# Reshaping a nanobody against an ArnR1-like winged helix-turn-helix protein

The surface we are looking at today spans a small beta sheet, the loops around it and parts of the neighbouring helices, with charged and greasy side chains lying close together. It belongs to an ArnR1-like winged helix-turn-helix domain-containing protein from the TACK group of archaea, and the binder covering it was a 126-residue nanobody.

Target sequence: MTQKRSRLEIYLDVLRAIRKGVNKPTRIMYKTNLSWKPLQEILESMTSQEIIKKIEVNKRKKYVITEKGLNVLRYFEEMMELINIEH

Starting nanobody: DVQLVESGGGLVQAGGSLRVSCAASGRTSSIKSYGWFRQAPGKEREFVAAILSSLGLTYYADSVKGRFTISRDSAKNTVYLQMNSLKPEDTAVYYCAASRYLIVEIEGPIELVNYWGQGTQVTVSS

The predicted pose of the binder on its target:
């Protein structure tokens, strides 16, 4: 049986990539198996909610995770561990 | 406007332990992460460990996991690196770092550092 990722799972996959330092949209697309338009919508949503932040470092633009974004990941991962969901 | 001063470096035998300290002063309210980097002769400065100032979470380079512990005393505004089971390969100048961003992964963390200390020499002899 083929299982589609939920909206939340897709959101968290993008956020995990950014936490690991994957900061270019094209690389995020490949890491998360997303097309351009859905990824742009997710990035805009995460940025507007201050889950991630777009910054300029050494004249290069990148996305970085915020404390709110890190907490989102930690709470979700802790919840999954507590309920012991098998794949 | 943030000053970092390291201390506690020195000479130690392989297998020994050493603790280095970093006193932070100035406008530290904007700092989200503190960390330690090190630079061996002829090599680039590399990430060692980070601690998040608000959440207290810690992150380590693979080469030091299980041997090094970063901690912070917020009352003294001081960051520590306890180094156990030291190896000659750990010989380096250890730099305290502070960032307005979270240092949570090792990919590109040096670019996020806003303030550096002067460094303290750690030498591990066999």
């Amino acid at each position: 049986m083929t299982q589609k990722r939920s909206r939340l799972e897709i959101y968290l996959d993008v956020l995990r990539a950014i936490r690991k330092g994957v900061n270019k949209p094209t690389r995020i697309m490949y890491k998360t198996n997303l097309s351009w338009k859905p990824l742009q919508e997710i990035l805009e949503s995460m940025t507007s909610q201050e889950i991630i932040k777009k910054i300029e470092v050494n004249k290069r633009k990148k996305y970085v995770i915020t404390e709110k974004g890190l907490n989102v990941l930690r709470y979700f991962e802790e919840m999954m561990e507590l309920i012991n969901i098998e794949h | 406007d943030v000053q970092l001063v390291e201390s506690g470096g020195g000479l130690v035998q392989a297998g020994g332990s050493l603790r280095v300290s970093c006193a932070a002063s100035g406008r530290t309210s904007s700092i989200k992460s503190y960390g330690w980097f090190r630079q061996a002769p002829g090599k680039e400065r590399e990430f060692v460990a980070a601690i998040l100032s608000s959440l207290g979470l810690t992150y380590y380079a693979d080469s030091v996991k299980g041997r090094f512990t970063i901690s912070r005393d917020s009352a003294k505004n001081t960051v520590y690196l306890q180094m156990n089971s030291l190896k000659p390969e750990d010989t380096a100048v250890y730099y305290c770092a502070a960032s307005r961003y979270l240092i949570v992964e090792i990919e590109g963390p040096i670019e996020l550092v806003n303030y550096w200390g002067q460094g303290t020499q750690v030498t591990v002899s066999s």

Every structure and binding outcome here was predicted on a computer, and none was measured. Residues are numbered sequentially along each chain, without an antibody numbering scheme. Each step mutated the best design so far, which I'll call the baseline.

## 1. L112Y

Let's begin in the binder's CDR3 loop, where L112 packed against V64 on the target's sheet. With L112Y introduced, the predicted verdict for binding was impairment. The variant had no reliable docked position, so I can't give you new contacts. A rigid, hydroxyl-tipped ring may simply have fitted this spot less well than leucine. We kept the baseline.

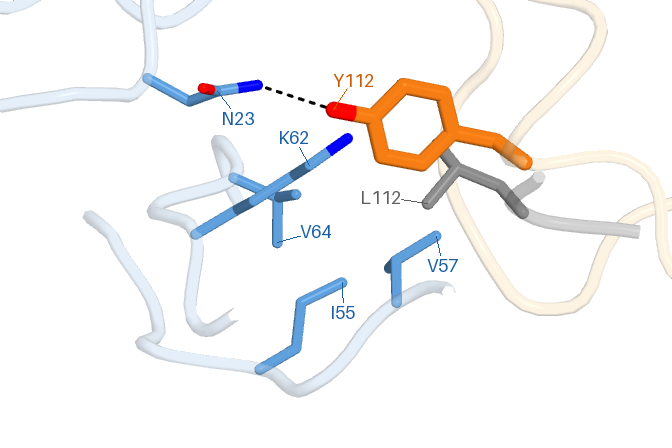
L112Y near target N23, I55, V57, K62 and V64, with the old side chain in gray, the new one in orange and target residues in blue. In every panel, a dashed line is a polar contact in that particular model; only those that persist from model to model count as bonds in the text.

## 2. Y101S

Also in CDR3, Y101 rested on the target's I55. Y101S probably impaired binding, going by the prediction, and was dropped. The complex could not be modelled with confidence, but a small, polar serine would offer little to cover a hydrophobic patch.

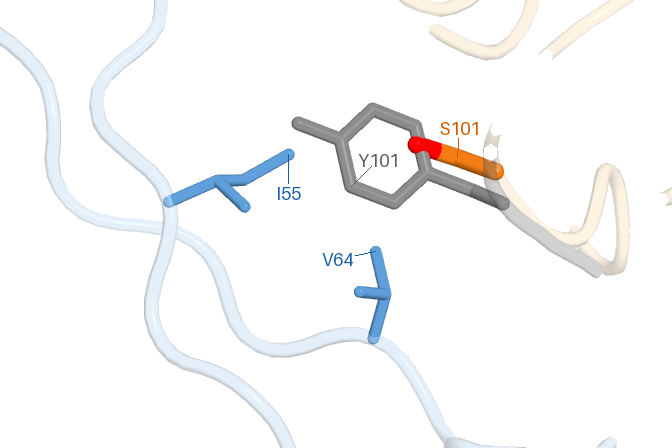
Y101S beside target I55 and V64.

## 3. N114D

Further along CDR3, N114 had no consistent contact with the target. Swapping in N114D left us with a weaker predicted binder, which we set aside. Its placement was uncertain, and the contacts don't explain the loss. Perhaps the added charge disturbed the loop itself.

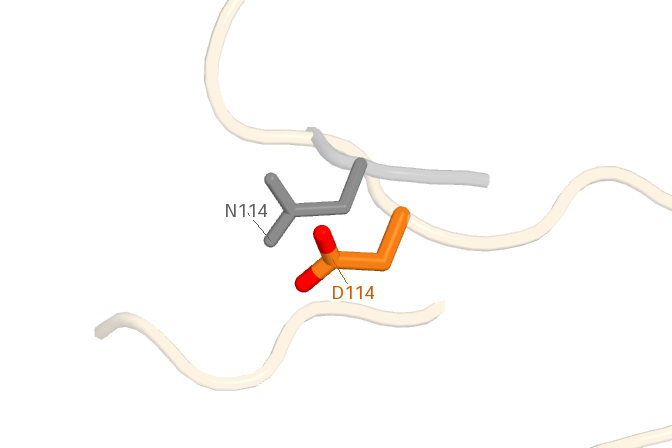
N114D, with no target residue close enough to be drawn.

## 4. L102H

The binder's L102, in CDR3, lay against target I65, T66, E67 and L70, where a strand leads into a helix. Judged against the baseline, the L102H variant's predicted hold was looser. No dependable arrangement emerged. I would infer that a flat, polar ring was a poor substitute for an aliphatic side chain here, and leucine stayed.

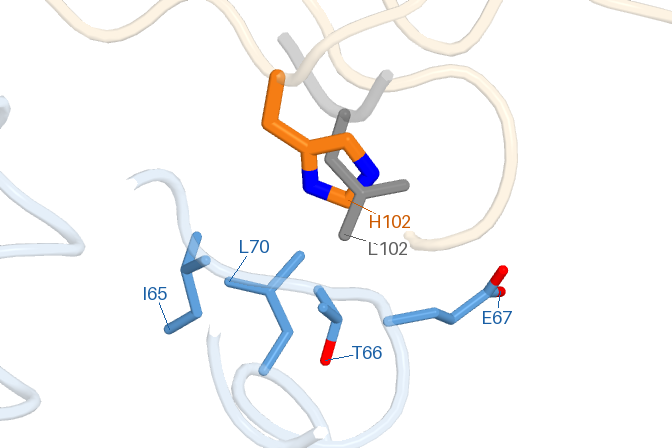
L102H among target I65, T66, E67 and L70.

## 5. L57P+Y59S+E111S

In CDR2, L57 packed against target R74 and Y59 grazed L70, while in CDR3, E111 formed a salt bridge with K62. When L57P+Y59S+E111S went in, the computed verdict was impairment, and all three were discarded. The docking became uncertain. Losing the charge pair, shrinking the tyrosine or constraining the backbone with proline could each have hurt, and we can't separate them.

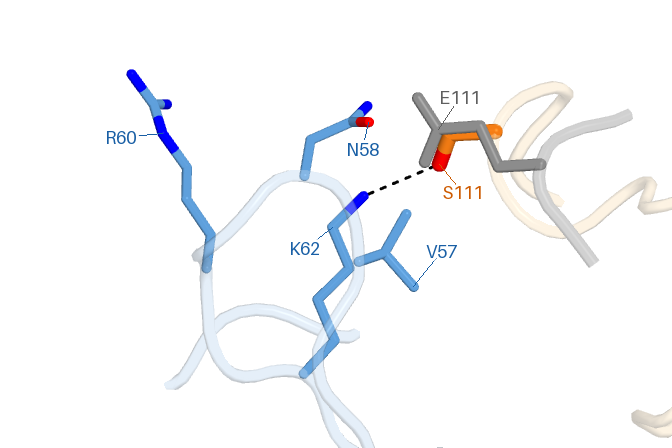
E111S near target V57, N58, R60 and K62.

## 6. Y101A

Back to the binder's Y101 and its contact with target I55. The model suggested that Y101A probably impaired binding, so tyrosine remained. Again, no convincing complex was found. Alanine has no polar group to blame, so together with serine it suggested that this position needed more nonpolar bulk.

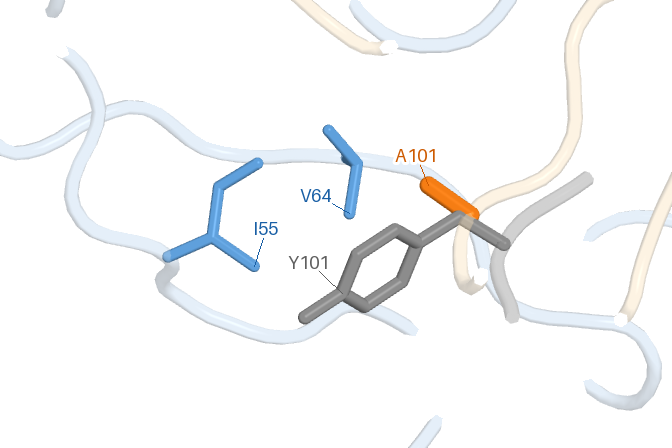
Y101A beside target I55 and V64.

## 7. E105G+I106G+E107D

Now take three consecutive CDR3 residues. E105 packed against target K20, I106 made no lasting contact, and E107 only brushed K20 and G21. With E105G+I106G+E107D swapped in, the nanobody ended up a far stronger predicted binder, and this became the baseline.

The glycines only skimmed K20 and G21, but look at D107. Its backbone hydrogen-bonded to the backbone of target G21 and also to N23, and its carboxylate formed a salt bridge with R27. Elsewhere, the binder's L57 lost its packing on R74. Plausibly, the flexible glycines let the loop settle where the shorter acid could engage, although this step can't divide the credit.

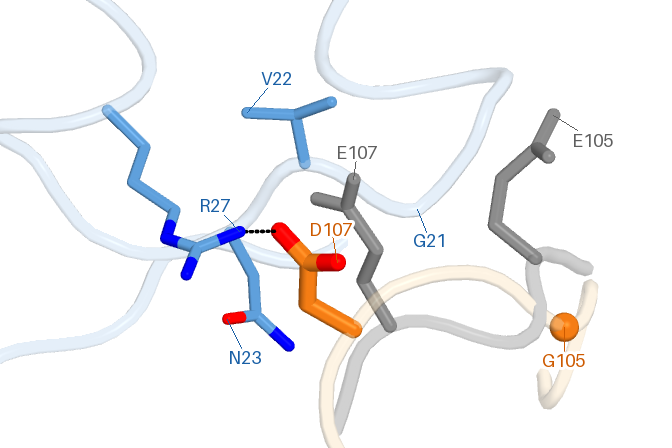
E107D and E105G near target G21, V22, N23 and R27, with the old binder laid onto the new pose.

## 8. L102G

In this baseline, the binder's L102 packed against target T66, E67 and L70. By comparison, the L102G variant's modelled hold was far looser, and we left it behind. It had no trustworthy binding position. Removing the side chain presumably emptied an important packing site, and may have made the loop too floppy.

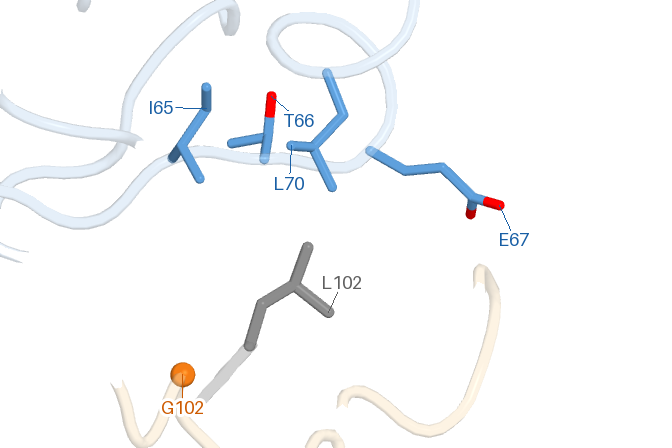
L102G among target I65, T66, E67 and L70.

## 9. L52Y

Over in CDR2, L52 made only glancing contact with target L70. Once L52Y was introduced, the predicted verdict was severe impairment, so leucine stayed. The tyrosine did pack on L70, and the binder's S54 gained a hydrogen bond to E67, but Y101 lost its packing on target V64. The larger ring may have nudged CDR3 out of place, at a cost that outweighed the local gains.

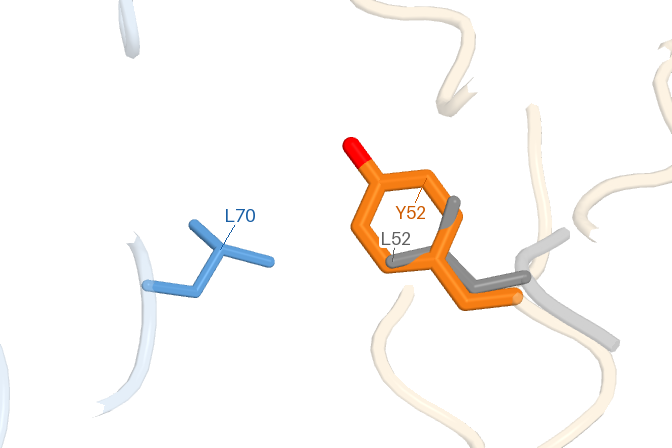
L52Y beside target L70.

## 10. L55Y

Nearby in CDR2, L55 packed against target E67. L55Y probably impaired binding, according to the calculation, and was not kept. Yet the tyrosine packed on L70 and hydrogen-bonded to N71 and the backbone of E67. Those contacts don't account for the result. Remember that a hydrogen bond near solvent may only replace one to water.

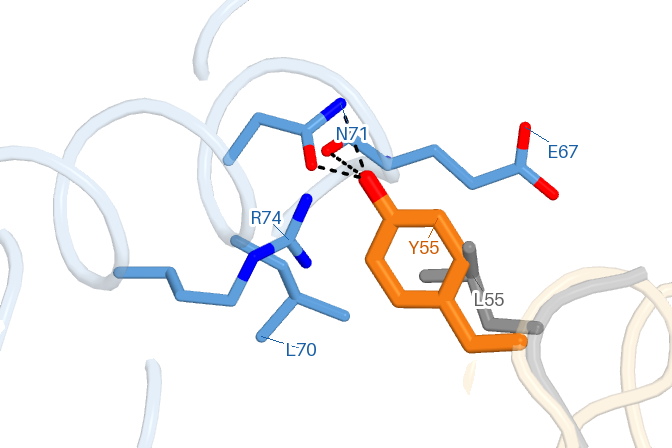
L55Y near target E67, L70, N71 and R74.

## 11. S54M

Next door, the binder's S54 just brushed target E67. Swapping in S54M gave a design predicted to bind about like the baseline, which we retained. Methionine packed on E67, and D107 gained a hydrogen bond to the backbone of target N23. Position 54 seemed to have room for a longer side chain, with little reward for filling it.

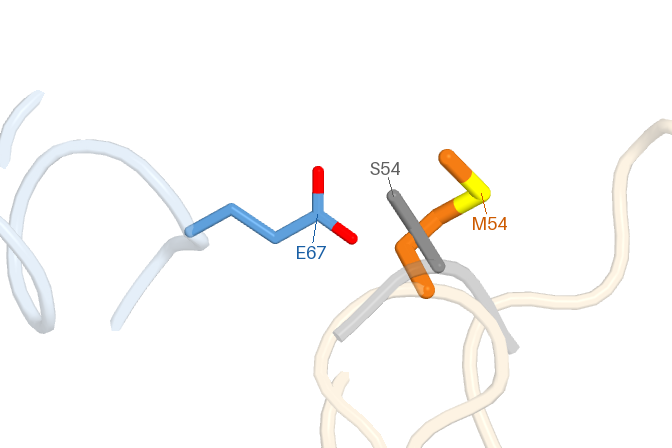
S54M beside target E67.

## 12. L55R+Y101V+G105Q

Here the binder's L55 packed on target E67, Y101 lay across K53, I55 and V64, and G105 skimmed K20 and G21. Against the baseline, the predicted hold of L55R+Y101V+G105Q was looser, and the set was dropped.

R55 hydrogen-bonded to N71 but brought its positive charge close to the target's R74. V101 packed on K53 and V64, Q105 still only grazed its neighbours, and S54 gained a hydrogen bond to E67. Charge repulsion was one suspect and the lost glycine another, but this step isolated neither.

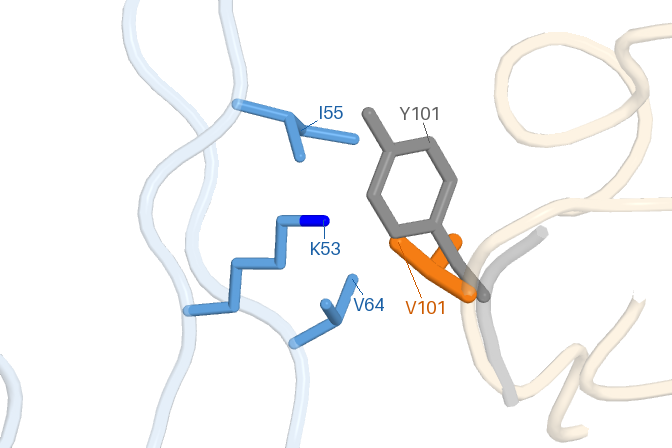
Y101V beside target K53, I55 and V64.

## 13. L102I

We returned to the binder's L102, sitting on target T66, E67 and L70. With L102I, the computed verdict was improvement, and we had a new baseline. Isoleucine packed on I65, T66 and E67, trading L70 for I65, while D107 gained a hydrogen bond to the backbone of N23. The two side chains are isomers, so shape was the likely difference. Branching nearer the backbone may have suited the junction of strand and helix.

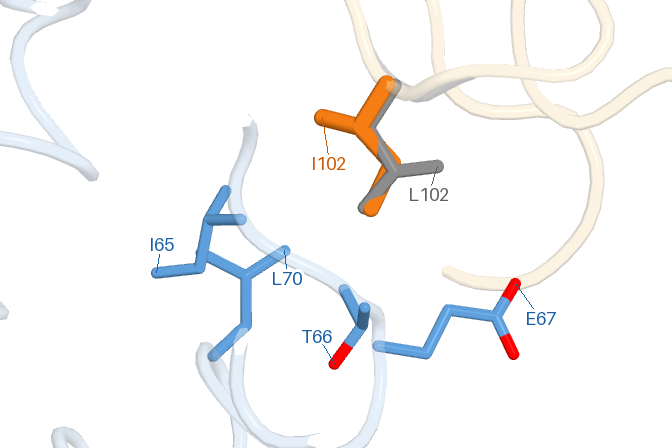
L102I among target I65, T66, E67 and L70.

## 14. G105E

The binder's G105 had only a faint contact with target G21, and G105E restored the original glutamate. The prediction was that this probably impaired binding a great deal, so glycine stayed. E105 merely brushed K20 and G21. The binder's I102 gained packing on L70, but D107 lost its packing on R27.

This reversal isolated one piece of step 7. Glycine mattered despite touching so little, presumably because it allowed a loop shape that seated D107.

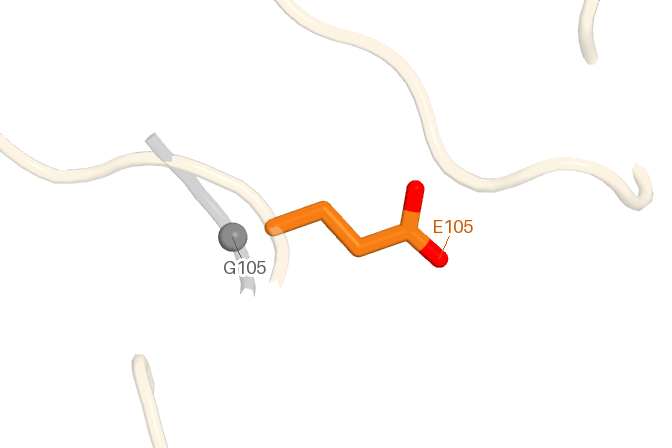
G105E, with no target residue close enough to be drawn.

## 15. Y101V

The binder's Y101 still covered target K53, I55 and V64. Swapping in Y101V alone produced a stronger predicted binder, which became the baseline. Valine kept K53 and V64 and gave up I55, so extra contact wasn't the explanation. A compact, branched side chain may have fitted the sheet more neatly than tyrosine while supplying bulk that serine and alanine lacked, although those were tested before the loop changed. In hindsight, the loss in step 12 more likely came from L55R, G105Q or both.

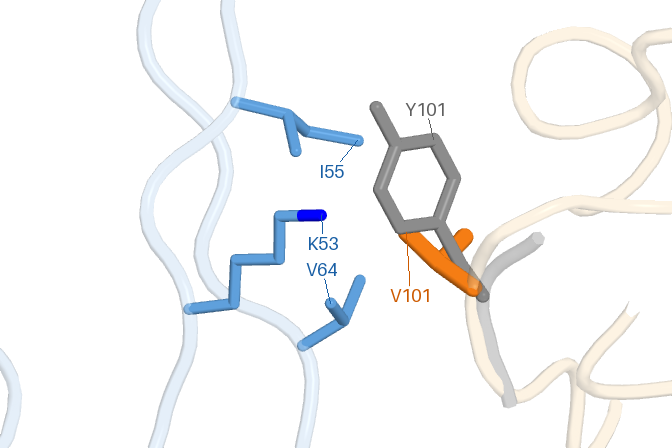
Y101V beside target K53, I55 and V64.

## 16. I102P

The binder's I102 packed against target I65, T66 and E67. Set against the baseline, the I102P variant's expected hold was far looser, and isoleucine remained. Proline kept only the T66 contact. Its ring curls back onto the backbone, which probably shortened its reach and may have distorted the loop.

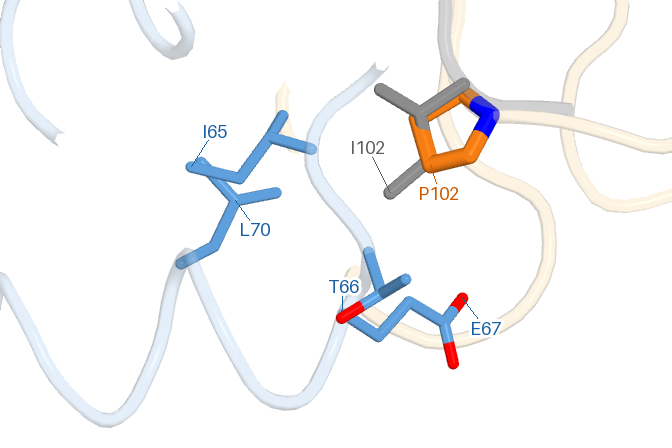
I102P among target I65, T66, E67 and L70.

## 17. S54A

In CDR2, S54 still touched target E67 only lightly. With S54A introduced, the predicted verdict was essentially no change, and we kept serine. Alanine grazed E67 in the same way. Taken with methionine, this suggested that neither the hydroxyl nor the size of this side chain mattered much.

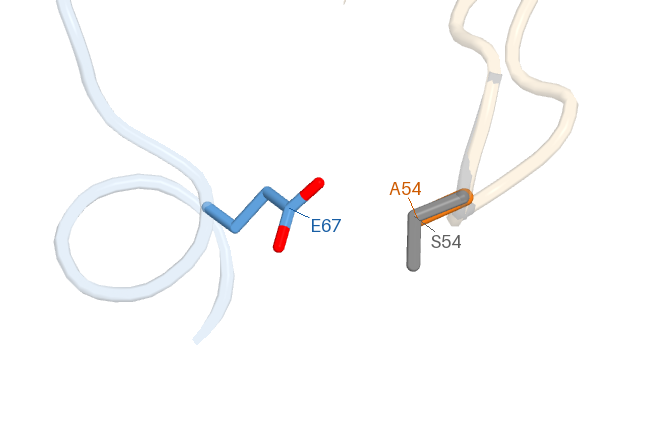
S54A beside target E67.

## What the predictions favor for this target

The best design came from step 15 and carried Y101V+I106G+E107D together with L102I+E105G. Its interface was modelled with confidence, and its predicted binding was far better than the starting nanobody's.

Final nanobody: DVQLVESGGGLVQAGGSLRVSCAASGRTSSIKSYGWFRQAPGKEREFVAAILSSLGLTYYADSVKGRFTISRDSAKNTVYLQMNSLKPEDTAVYYCAASRVIIVGGDGPIELVNYWGQGTQVTVSS

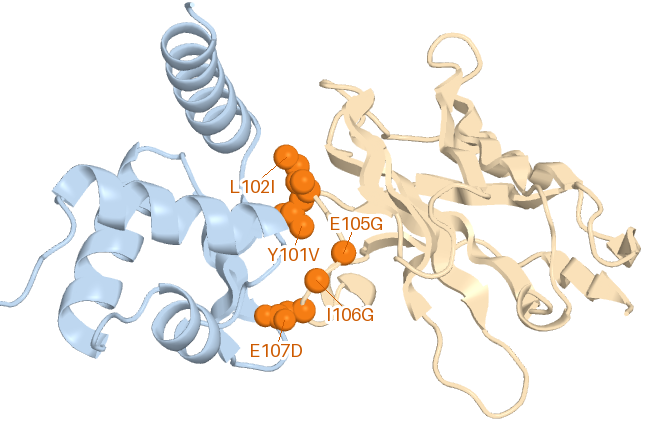
The whole final complex, with the target in pale blue, the binder in pale orange and the side chains that differ from the start as orange spheres.

So what should you take home? CDR3 carried most of the modelled interface, and the predictions favored branched aliphatic side chains for its packing: V101 on target K53 and V64, I102 on I65, T66 and E67, and L112 on V64. In CDR2, L55 added packing on E67 and L70, while position 54 tolerated each substitution tried.

Acidic residues met the target's positive charges. D107 paired with R27 and hydrogen-bonded to G21 and N23, apparently helped by glycine at 105. E111 paired with K62 and packed on V57. Mutations at 106, 107 and 111 were only tested in combination, so their individual worth remained uncertain.

The predictions argued against tyrosine at binder positions 52, 55 and 112, serine or alanine at 101, histidine, glycine or proline at 102, glutamate at 105 and aspartate at 114. More tentatively, they discouraged a positive charge near target R74. Above all, they favored compact, well-shaped side chains on a loop flexible enough to settle against the target.